# Reading a Binder Through Its Replacements

## The surface we are covering

Picture a helix lined with small residues, mostly alanine and glycine, leading into a short tail that ends in a valine. Charged side chains and a tyrosine lie close by. This is the surface our binder covers on a Rap1a immunity protein domain-containing protein from Alphaproteobacteria. The binder is a minibinder of 84 residues.

Target sequence: MEGRDRYTYVAGIVEGLAHARFVKDAKDTQGRACIYTWFYNDKATIQKIYEAFERYPGTLPGAIVGALAATKCGV

Starting binder: MKSLKEIKDEIKDKSLNGALYYLAEVAAEEGADPRELAKRLIEENKGDESLRKFFTELLGYVEAFEGYSPDEQKIAIEEAKEEN

Here is the predicted structure of the unmutated complex.
């Protein structure tokens, strides 16, 4: 229960980031696709995110996930 | 302190994303402005169309990154180091 709830929470953040990237990119889909691929197609990503939550406990989860996406998918 | 030549030699073969995080880290360590560093890289390499284009794109990345919060910038730089 805890693990599924945490995953769903993070997936919600990722979906929001992906949409915001699509809007920022003026409907260009490349950045959004990178964020989707990074999160859904790389099975290591979710564990990296959970570890980052532990590494940066004073930073809001949305900021952490956003920074990791930027590391992988640029700005 | 790193010279423009040292910076150029380090980043000319990186992706734009890798170049961004290296430049941001160098600027933070030296108290320099990463926009100014990117502009100088463009100026110093106007005679090489490929490098001029690359550093022009890098400047655009620097400008986009400036919109991130200080915490986000710090985390992105730190996590990029682990990938290198």
């Amino acid at each position: 229960m805890e693990g599924r709830d945490r995953y769903t929470y993070v997936a919600g953040i990722v979906e929001g980031l992906a949409h915001a990237r699509f809007v920022k990119d003026a409907k260009d889909t490349q950045g959004r696709a990178c964020i989707y691929t990074w999160f859904y197609n790389d099975k290591a990503t979710i564990q990296k995110i959970y570890e980052a939550f532990e590494r940066y406990p004073g930073t809001l989860p949305g900021a952490i996930v956003g920074a990791l996406a930027a590391t992988k998918c640029g700005v | 302190m790193k010279s423009l030549k040292e910076i150029k030699d380090e980043i000319k073969d990186k992706s734009l994303n890798g170049a961004l995080y290296y430049l941001a880290e160098v600027a933070a360590e030296e108290g320099a402005d990463p926009r100014e560093l990117a502009k100088r890289l463009i100026e110093e390499n106007k005679g090489d169309e490929s490098l001029r284009k690359f550093f022009t794109e890098l400047l655009g990345y620097v400008e986009a990154f400036e919109g991130y919060s200080p915490d986000e910038q710090k985390i992105a730089i730190e996590e990029a180091k682990e990938e290198n």

In the starting model, three binder helices do most of the work. On helix 2, Asn17 and Tyr21 hydrogen-bond to the target's backbone at Thr71 and Ala70. On helix 4, Tyr61, Ala64 and Phe65 pack against the target's Val75. On helix 5, Ile75 packs on the target's Tyr56, Thr59 and Ala67, while Glu79 forms a salt bridge with the target's Arg55.

Every structure here is modelled, and every verdict on binding is a calculation, not a laboratory result. Each candidate is compared with the reference, the best design so far.

## Asn17Thr

The Asn17Thr variant should bind the target about as well as the reference, by prediction. The reference stays as it is.

Asn17 sits on binder helix 2, where its side chain hydrogen-bonds to the backbone of the target's Thr71. Thr17 gives up that bond and packs on the target's Gly74 instead. Perhaps the new packing makes up for the lost polar contact.

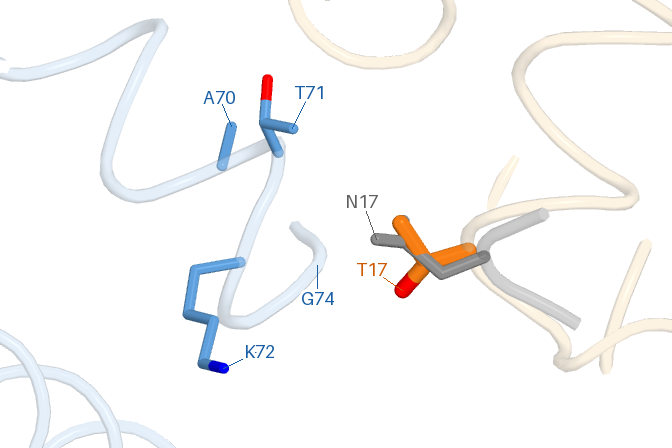
Close-up of Asn17Thr, with the old side chain in gray, the new one in orange and the target's Ala70, Thr71, Lys72 and Gly74 in blue. Here and below, any dashes link polar atoms that lie close in one sampled model; a bond that most other predictions lack is treated as absent in the text.

## Ile75Leu + Glu78Gly

The binder is altered by Ile75Leu + Glu78Gly. Its predicted grip on the target is thereby loosened, and the reference is kept.

Both residues are on binder helix 5. In the reference, Ile75 packs on the target's Tyr56, Thr59 and Ala67, and Glu78 hydrogen-bonds to Tyr56. The model finds no reliable placement for the variant. Glycine has no side chain with which to replace Glu78's bond, which may contribute, but the two replacements arrive together and their effects cannot be separated.

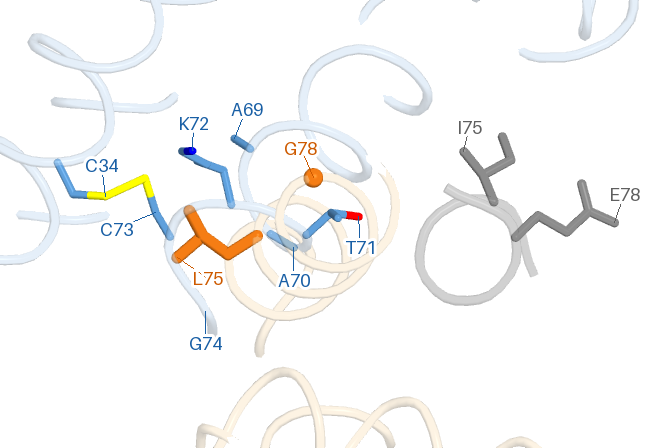
Close-up of Ile75Leu + Glu78Gly, the variant laid onto the earlier design's pose, with target residues including Ala70, Thr71 and Gly74.

## Glu82Ser

The model suggests that Glu82Ser leaves affinity for the target about where it was. The candidate is not carried forward.

Glu82 lies late in binder helix 5 and makes only a marginal contact with the target's Arg55. Ser82 has no lasting contact at all. The likely reading is that little was at stake here: the opposite charges of Glu82 and Arg55 never become a firm salt bridge in the reference.

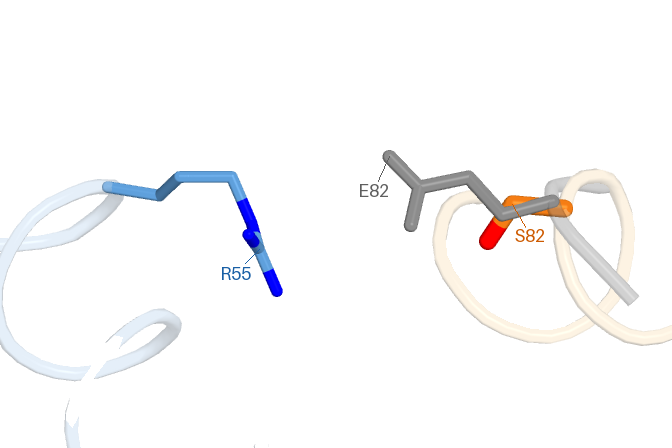
Close-up of Glu82Ser, with the target's Arg55.

## Ala64Arg

With Ala64Arg installed, the binder is predicted to prove superior to the reference. It becomes the new reference.

Ala64, on binder helix 4, only packs on the target's Val75. Arg64 keeps that packing, adds Lys24, hydrogen-bonds to the backbone of Lys24 and Val75, and forms a salt bridge with Asp25. It also sits near two like charges, Arg21 and Lys24. The bond to Asp25 probably outweighs that repulsion.

Elsewhere, the binder's Leu20 now packs on Val75 and its Tyr21 on Ala70, while the backbone hydrogen bond from the binder's Ala76 to Thr71 disappears.

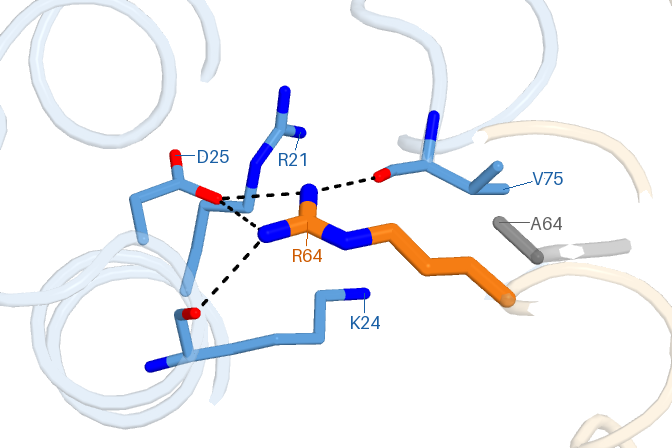
Close-up of Ala64Arg, with the target's Arg21, Lys24, Asp25 and Val75.

## Glu72Asp

The binder bearing Glu72Asp is expected to stick to the target far worse than the reference. We leave it behind.

Glu72 is on binder helix 5, where it packs against the target's Ala63. Aspartate carries the same charge on a shorter side chain, and the model no longer offers a pose we can trust. Since the charge is unchanged, lost reach is a reasonable suspect.

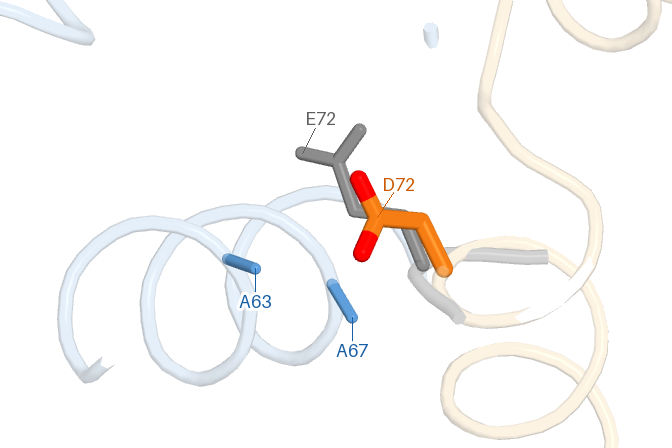
Close-up of Glu72Asp, with the target's Ala63 and Ala67.

## Asn17Gln

The Asn17Gln variant should, by prediction, bind the target less tightly than the reference, which therefore stands.

We are back on binder helix 2. In the current reference, Asn17's side chain hydrogen-bonds to the target's backbone at both Ala70 and Thr71, and it packs on Gly74. Glutamine has the same amide group on a longer chain, yet its placement cannot be modelled with confidence. The extra length may be what fits poorly, as the shorter threonine was tolerated in the starting design.

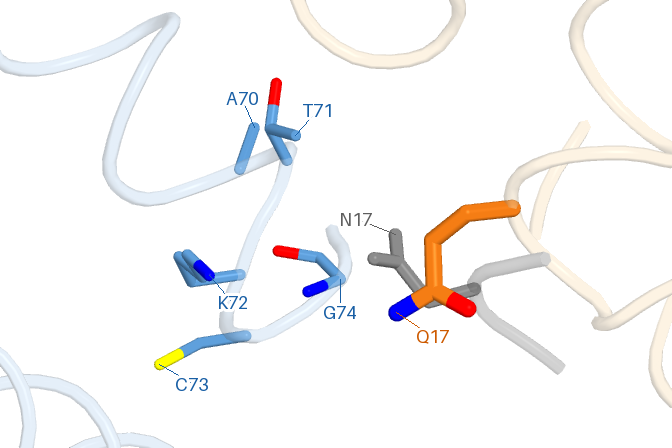
Close-up of Asn17Gln, with target residues including Ala70, Thr71 and Gly74.

## Ile75Tyr

The binder is altered by Ile75Tyr. Its grip on the target is thereby greatly loosened, according to the model, and the candidate is dropped.

Ile75 packs on the target's Tyr56, Thr59 and Ala67 from binder helix 5. Tyrosine is larger, aromatic and carries a hydroxyl group. No dependable pose emerges for it, so we cannot list its contacts. A plausible inference is that this spot has no room for the bigger ring.

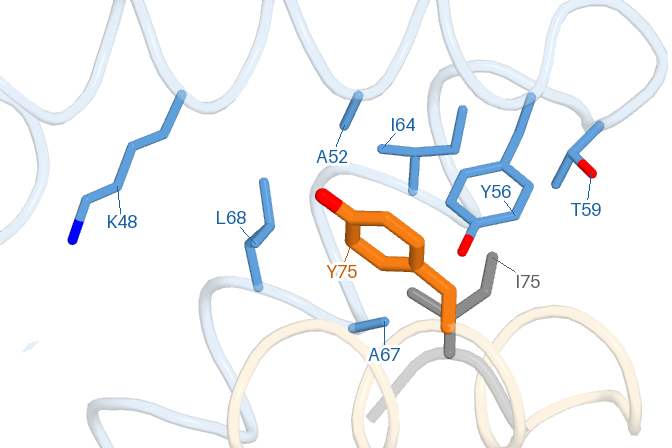
Close-up of Ile75Tyr, with target residues including Tyr56, Thr59, Ala67 and Leu68.

## Glu72Met

The model suggests that Glu72Met leaves affinity for the target about where it was. The reference keeps its glutamate.

Met72 holds on to the target's Ala63 and adds packing on Gly66. Other binder residues gain contacts too: Asp71 with Thr59, Ile75 with Ile64, and Ala76 with Ala67. Those additions bring no predicted advantage, and the contacts do not tell us why. It does appear that a negative charge is not required at this position.

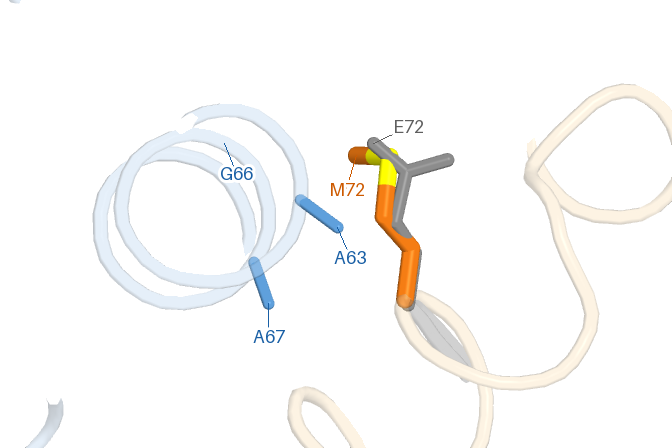
Close-up of Glu72Met, with the target's Ala63, Gly66 and Ala67.

## Arg64Val

With Arg64Val installed, the binder is predicted to prove inferior to the reference. Arg64 remains.

Val64 still packs on the target's Val75, but the salt bridge with Asp25, the hydrogen bonds to the backbone of Lys24 and Val75, and the packing on Lys24 are all gone. Valine is uncharged and nonpolar, so it cannot replace the polar contacts. That is the likely cost.

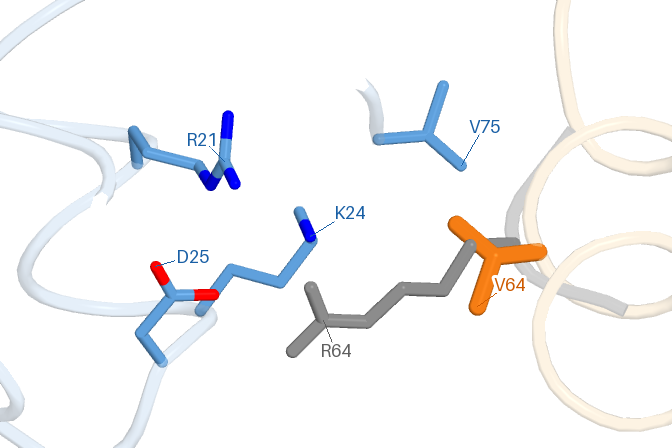
Close-up of Arg64Val, with the target's Arg21, Lys24, Asp25 and Val75.

## Glu72Trp

The binder bearing Glu72Trp is expected to stick to the target worse than the reference. It is set aside.

This result warns us against counting contacts. Trp72 packs on the target's Ala63, Gly66, Ala67, Ala70 and Val75, where Glu72 packs on Ala63 alone. The binder's Tyr68 also gains a hydrogen bond to Lys24, and its Ile75 and Ala76 pick up packing on Ile64 and Ala67. Only Leu20's packing on Val75 is lost. The contacts do not explain the decline, though accommodating so bulky a ring may carry a cost.

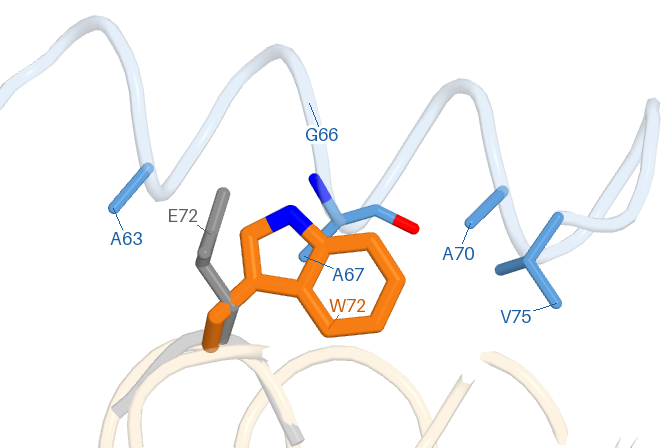
Close-up of Glu72Trp, with the target's Ala63, Gly66, Ala67, Ala70 and Val75.

## Arg64Tyr

The Arg64Tyr variant should bind the target far less tightly than the reference, the prediction says. Arginine stays in place.

Tyrosine is large and can hydrogen-bond, but it lacks arginine's positive charge and so cannot form the salt bridge with the target's Asp25. The model gives no trustworthy pose for it. Loss of charge probably matters, as it may for valine, though it does not explain why tyrosine fares so much worse.

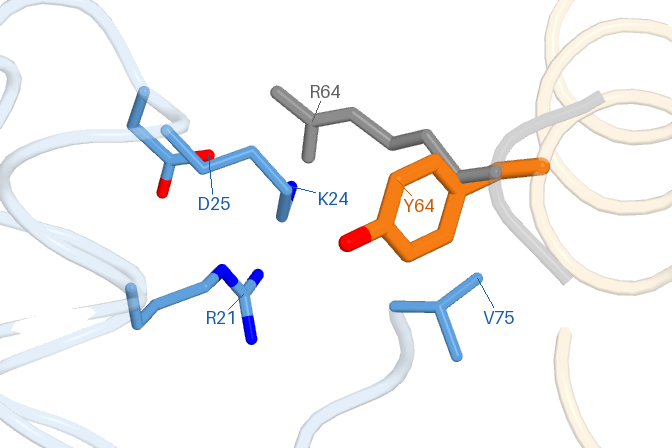
Close-up of Arg64Tyr, with the target's Arg21, Lys24, Asp25 and Val75.

## Tyr21Phe + Gly67Glu

The binder is altered by Tyr21Phe + Gly67Glu. Its predicted grip on the target is thereby tightened, and this candidate becomes the reference.

On binder helix 2, Phe21 keeps Tyr21's packing on the target's Ala70 and Thr71 but loses the hydrogen bond to Ala70's backbone. On helix 4, neither Gly67 nor Glu67 shows a lasting target contact. Elsewhere, the binder's Ala76 gains packing on Ala67, and Asn17 loses its packing on Gly74. The contacts do not reveal which replacement helps, so the credit stays with the pair.

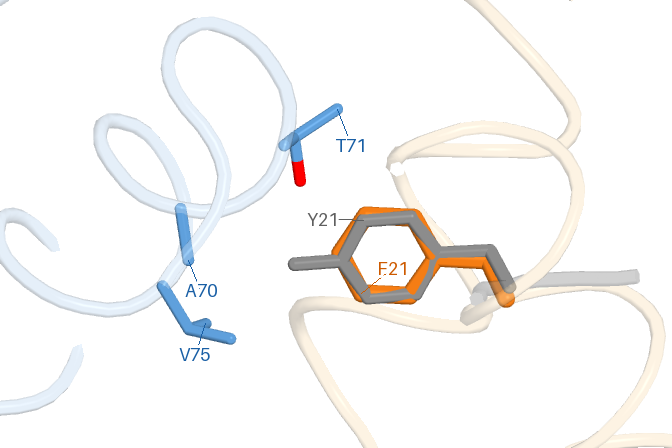
Close-up of Tyr21Phe, with the target's Ala70, Thr71 and Val75.

## Glu72Lys

The model suggests that Glu72Lys leaves affinity for the target higher than before. Lys72 enters the reference.

Lys72 packs on the target's Ala63, Gly66 and Ala67, reaching beyond Glu72's single partner, Ala63. The binder's Phe65 loses its packing on Val75. Lysine's long, flexible chain probably suits these small residues. Length cannot be the whole story, since methionine brought no gain.

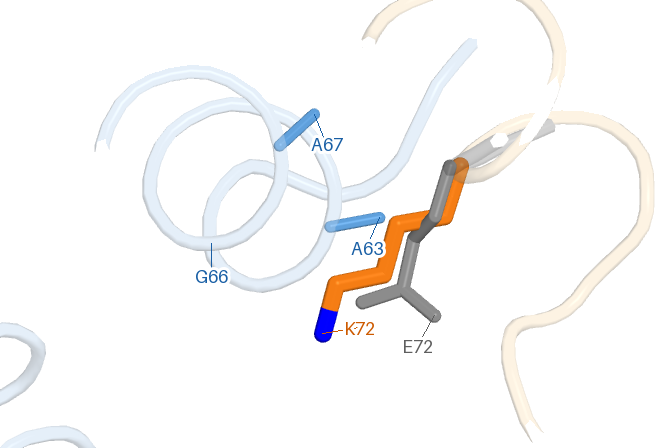
Close-up of Glu72Lys, with the target's Ala63, Gly66 and Ala67.

## Ala80Asn

With Ala80Asn installed, the binder is predicted to prove far inferior to the reference. Ala80 stays.

Ala80, on binder helix 5, has only a faint contact with the target's Thr71, so the contact list would not lead us to expect so large a loss. Asparagine is bigger and polar, and the model cannot place the variant reliably. Its added size may be the trouble.

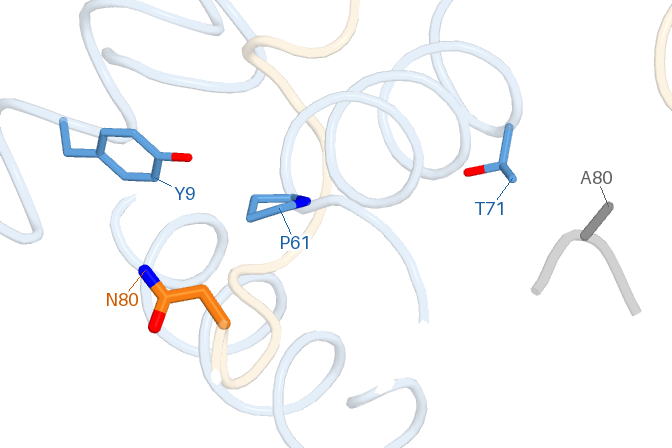
Close-up of Ala80Asn, the variant laid onto the earlier design's pose, with the target's Tyr9, Pro61 and Thr71.

## Tyr61His

The binder bearing Tyr61His is expected to stick to the target better than the reference, and it takes over that role.

Tyr61, on binder helix 4, packs on the target's Gly74 and Val75. His61 keeps only Val75, while the binder's Phe65 regains packing there. Histidine is a smaller, more polar ring, but the contacts are too evenly balanced to explain the improvement.

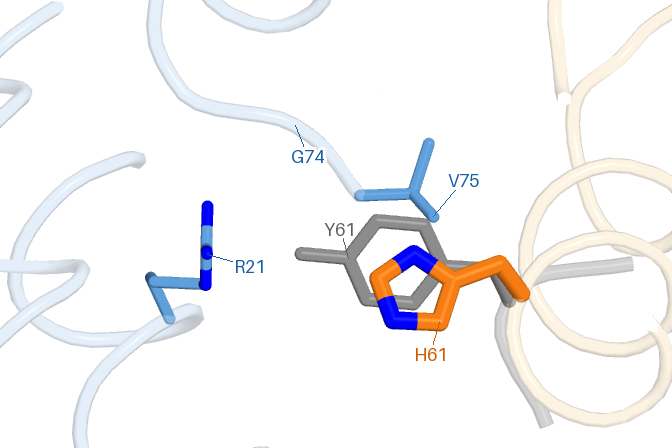
Close-up of Tyr61His, with the target's Arg21, Gly74 and Val75.

## Glu82Lys

The Glu82Lys variant should bind the target about as well as the reference, by prediction. Glu82 is retained.

Glu82 has no lasting contact in this reference. Lys82 comes near the target's Arg55, a like charge that would be expected to repel it. Any such penalty seems too small to register, which agrees with the neutral result for serine.

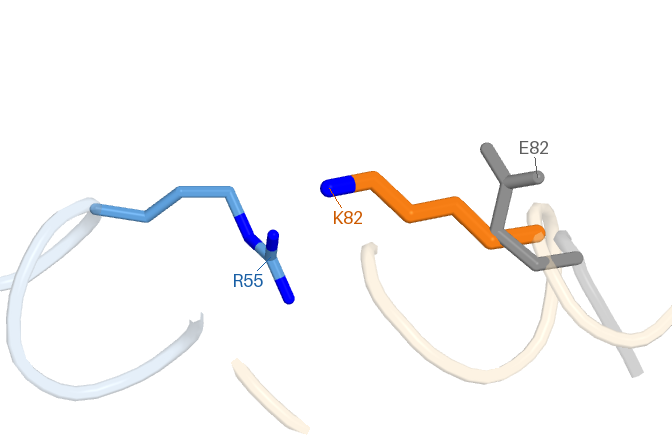
Close-up of Glu82Lys, with the target's Arg55.

## Lys39Met + Glu66Leu

The binder is altered by Lys39Met + Glu66Leu. Its grip on the target is thereby tightened, in the model's estimate, and the pair is carried forward.

Position 39 is on binder helix 3 and position 66 on helix 4. Neither touches the target steadily, before or after. The only listed change is a loss: Phe65 no longer packs on the target's Val75. The contacts therefore do not explain the gain, and we cannot divide it between the two replacements.

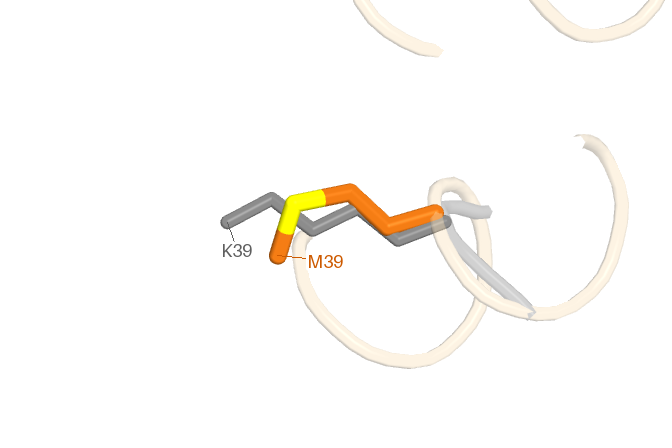
Close-up of Lys39Met, with no target residue close enough to be drawn.

## Phe21His

The model suggests that Phe21His leaves affinity for the target far lower than before. Phe21 stays in the reference.

Phe21 packs on the target's Ala70 and Thr71 from binder helix 2. His21 keeps only a trace of either contact. Histidine is aromatic too, but smaller and more polar, which probably makes it a poorer packing partner here.

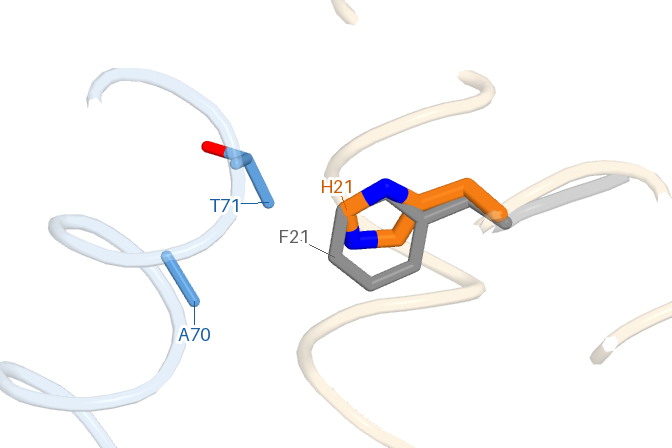
Close-up of Phe21His, with the target's Ala70 and Thr71.

## The design we end with

The overall best is the reference that carries Lys39Met + Glu66Leu, together with Ala64Arg, Tyr21Phe + Gly67Glu, Glu72Lys and Tyr61His. It is predicted to bind far better than the starting design.

Final binder: MKSLKEIKDEIKDKSLNGALFYLAEVAAEEGADPRELAMRLIEENKGDESLRKFFTELLGHVERFLEYSPDKQKIAIEEAKEEN

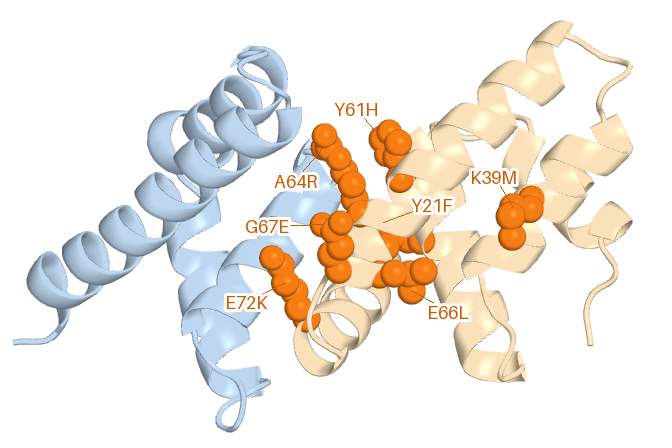
The whole final complex, with the target in pale blue, the binder in pale orange and the side chains that differ from the start as orange spheres.

## What this target wants from a binder

The predictions favor arginine at binder position 64, where it reaches the target's Asp25, Lys24 and Val75. Alanine and valine do less well, and tyrosine does much worse.

At position 72, they favor a long, slender side chain over the target's Ala63, Gly66 and Ala67. Lysine is best, while glutamate and methionine rank level with each other. Avoid short aspartate and bulky tryptophan.

Position 21 calls for a ring that packs well on Ala70 and Thr71. Phenylalanine serves, and histidine is strongly disfavored. Whether phenylalanine beats tyrosine remains open, because it arrived with Gly67Glu. In the final model Glu67 forms a salt bridge with the target's Lys24, a hint that acid suits that position.

Keep isoleucine at 75, against Tyr56, Thr59 and Ala67. Tyrosine is heavily penalized, and leucine was tried only alongside Glu78Gly. Keep asparagine at 17 for its bonds to the target's backbone; threonine looks tolerable, glutamine less so. Keep position 80 small.

Histidine is favored over tyrosine at 61, for reasons the contacts do not show. The same is true of Met39 and Leu66 as a pair, favored over the original lysine and glutamate. Position 82 seems indifferent to charge. Glu79, which bonds with the target's Arg55 and Tyr56, was never varied; its contacts argue for leaving it alone.

The broader lesson is to match each side chain to its neighbors, and not to expect that a longer list of contacts will bring a better predicted affinity.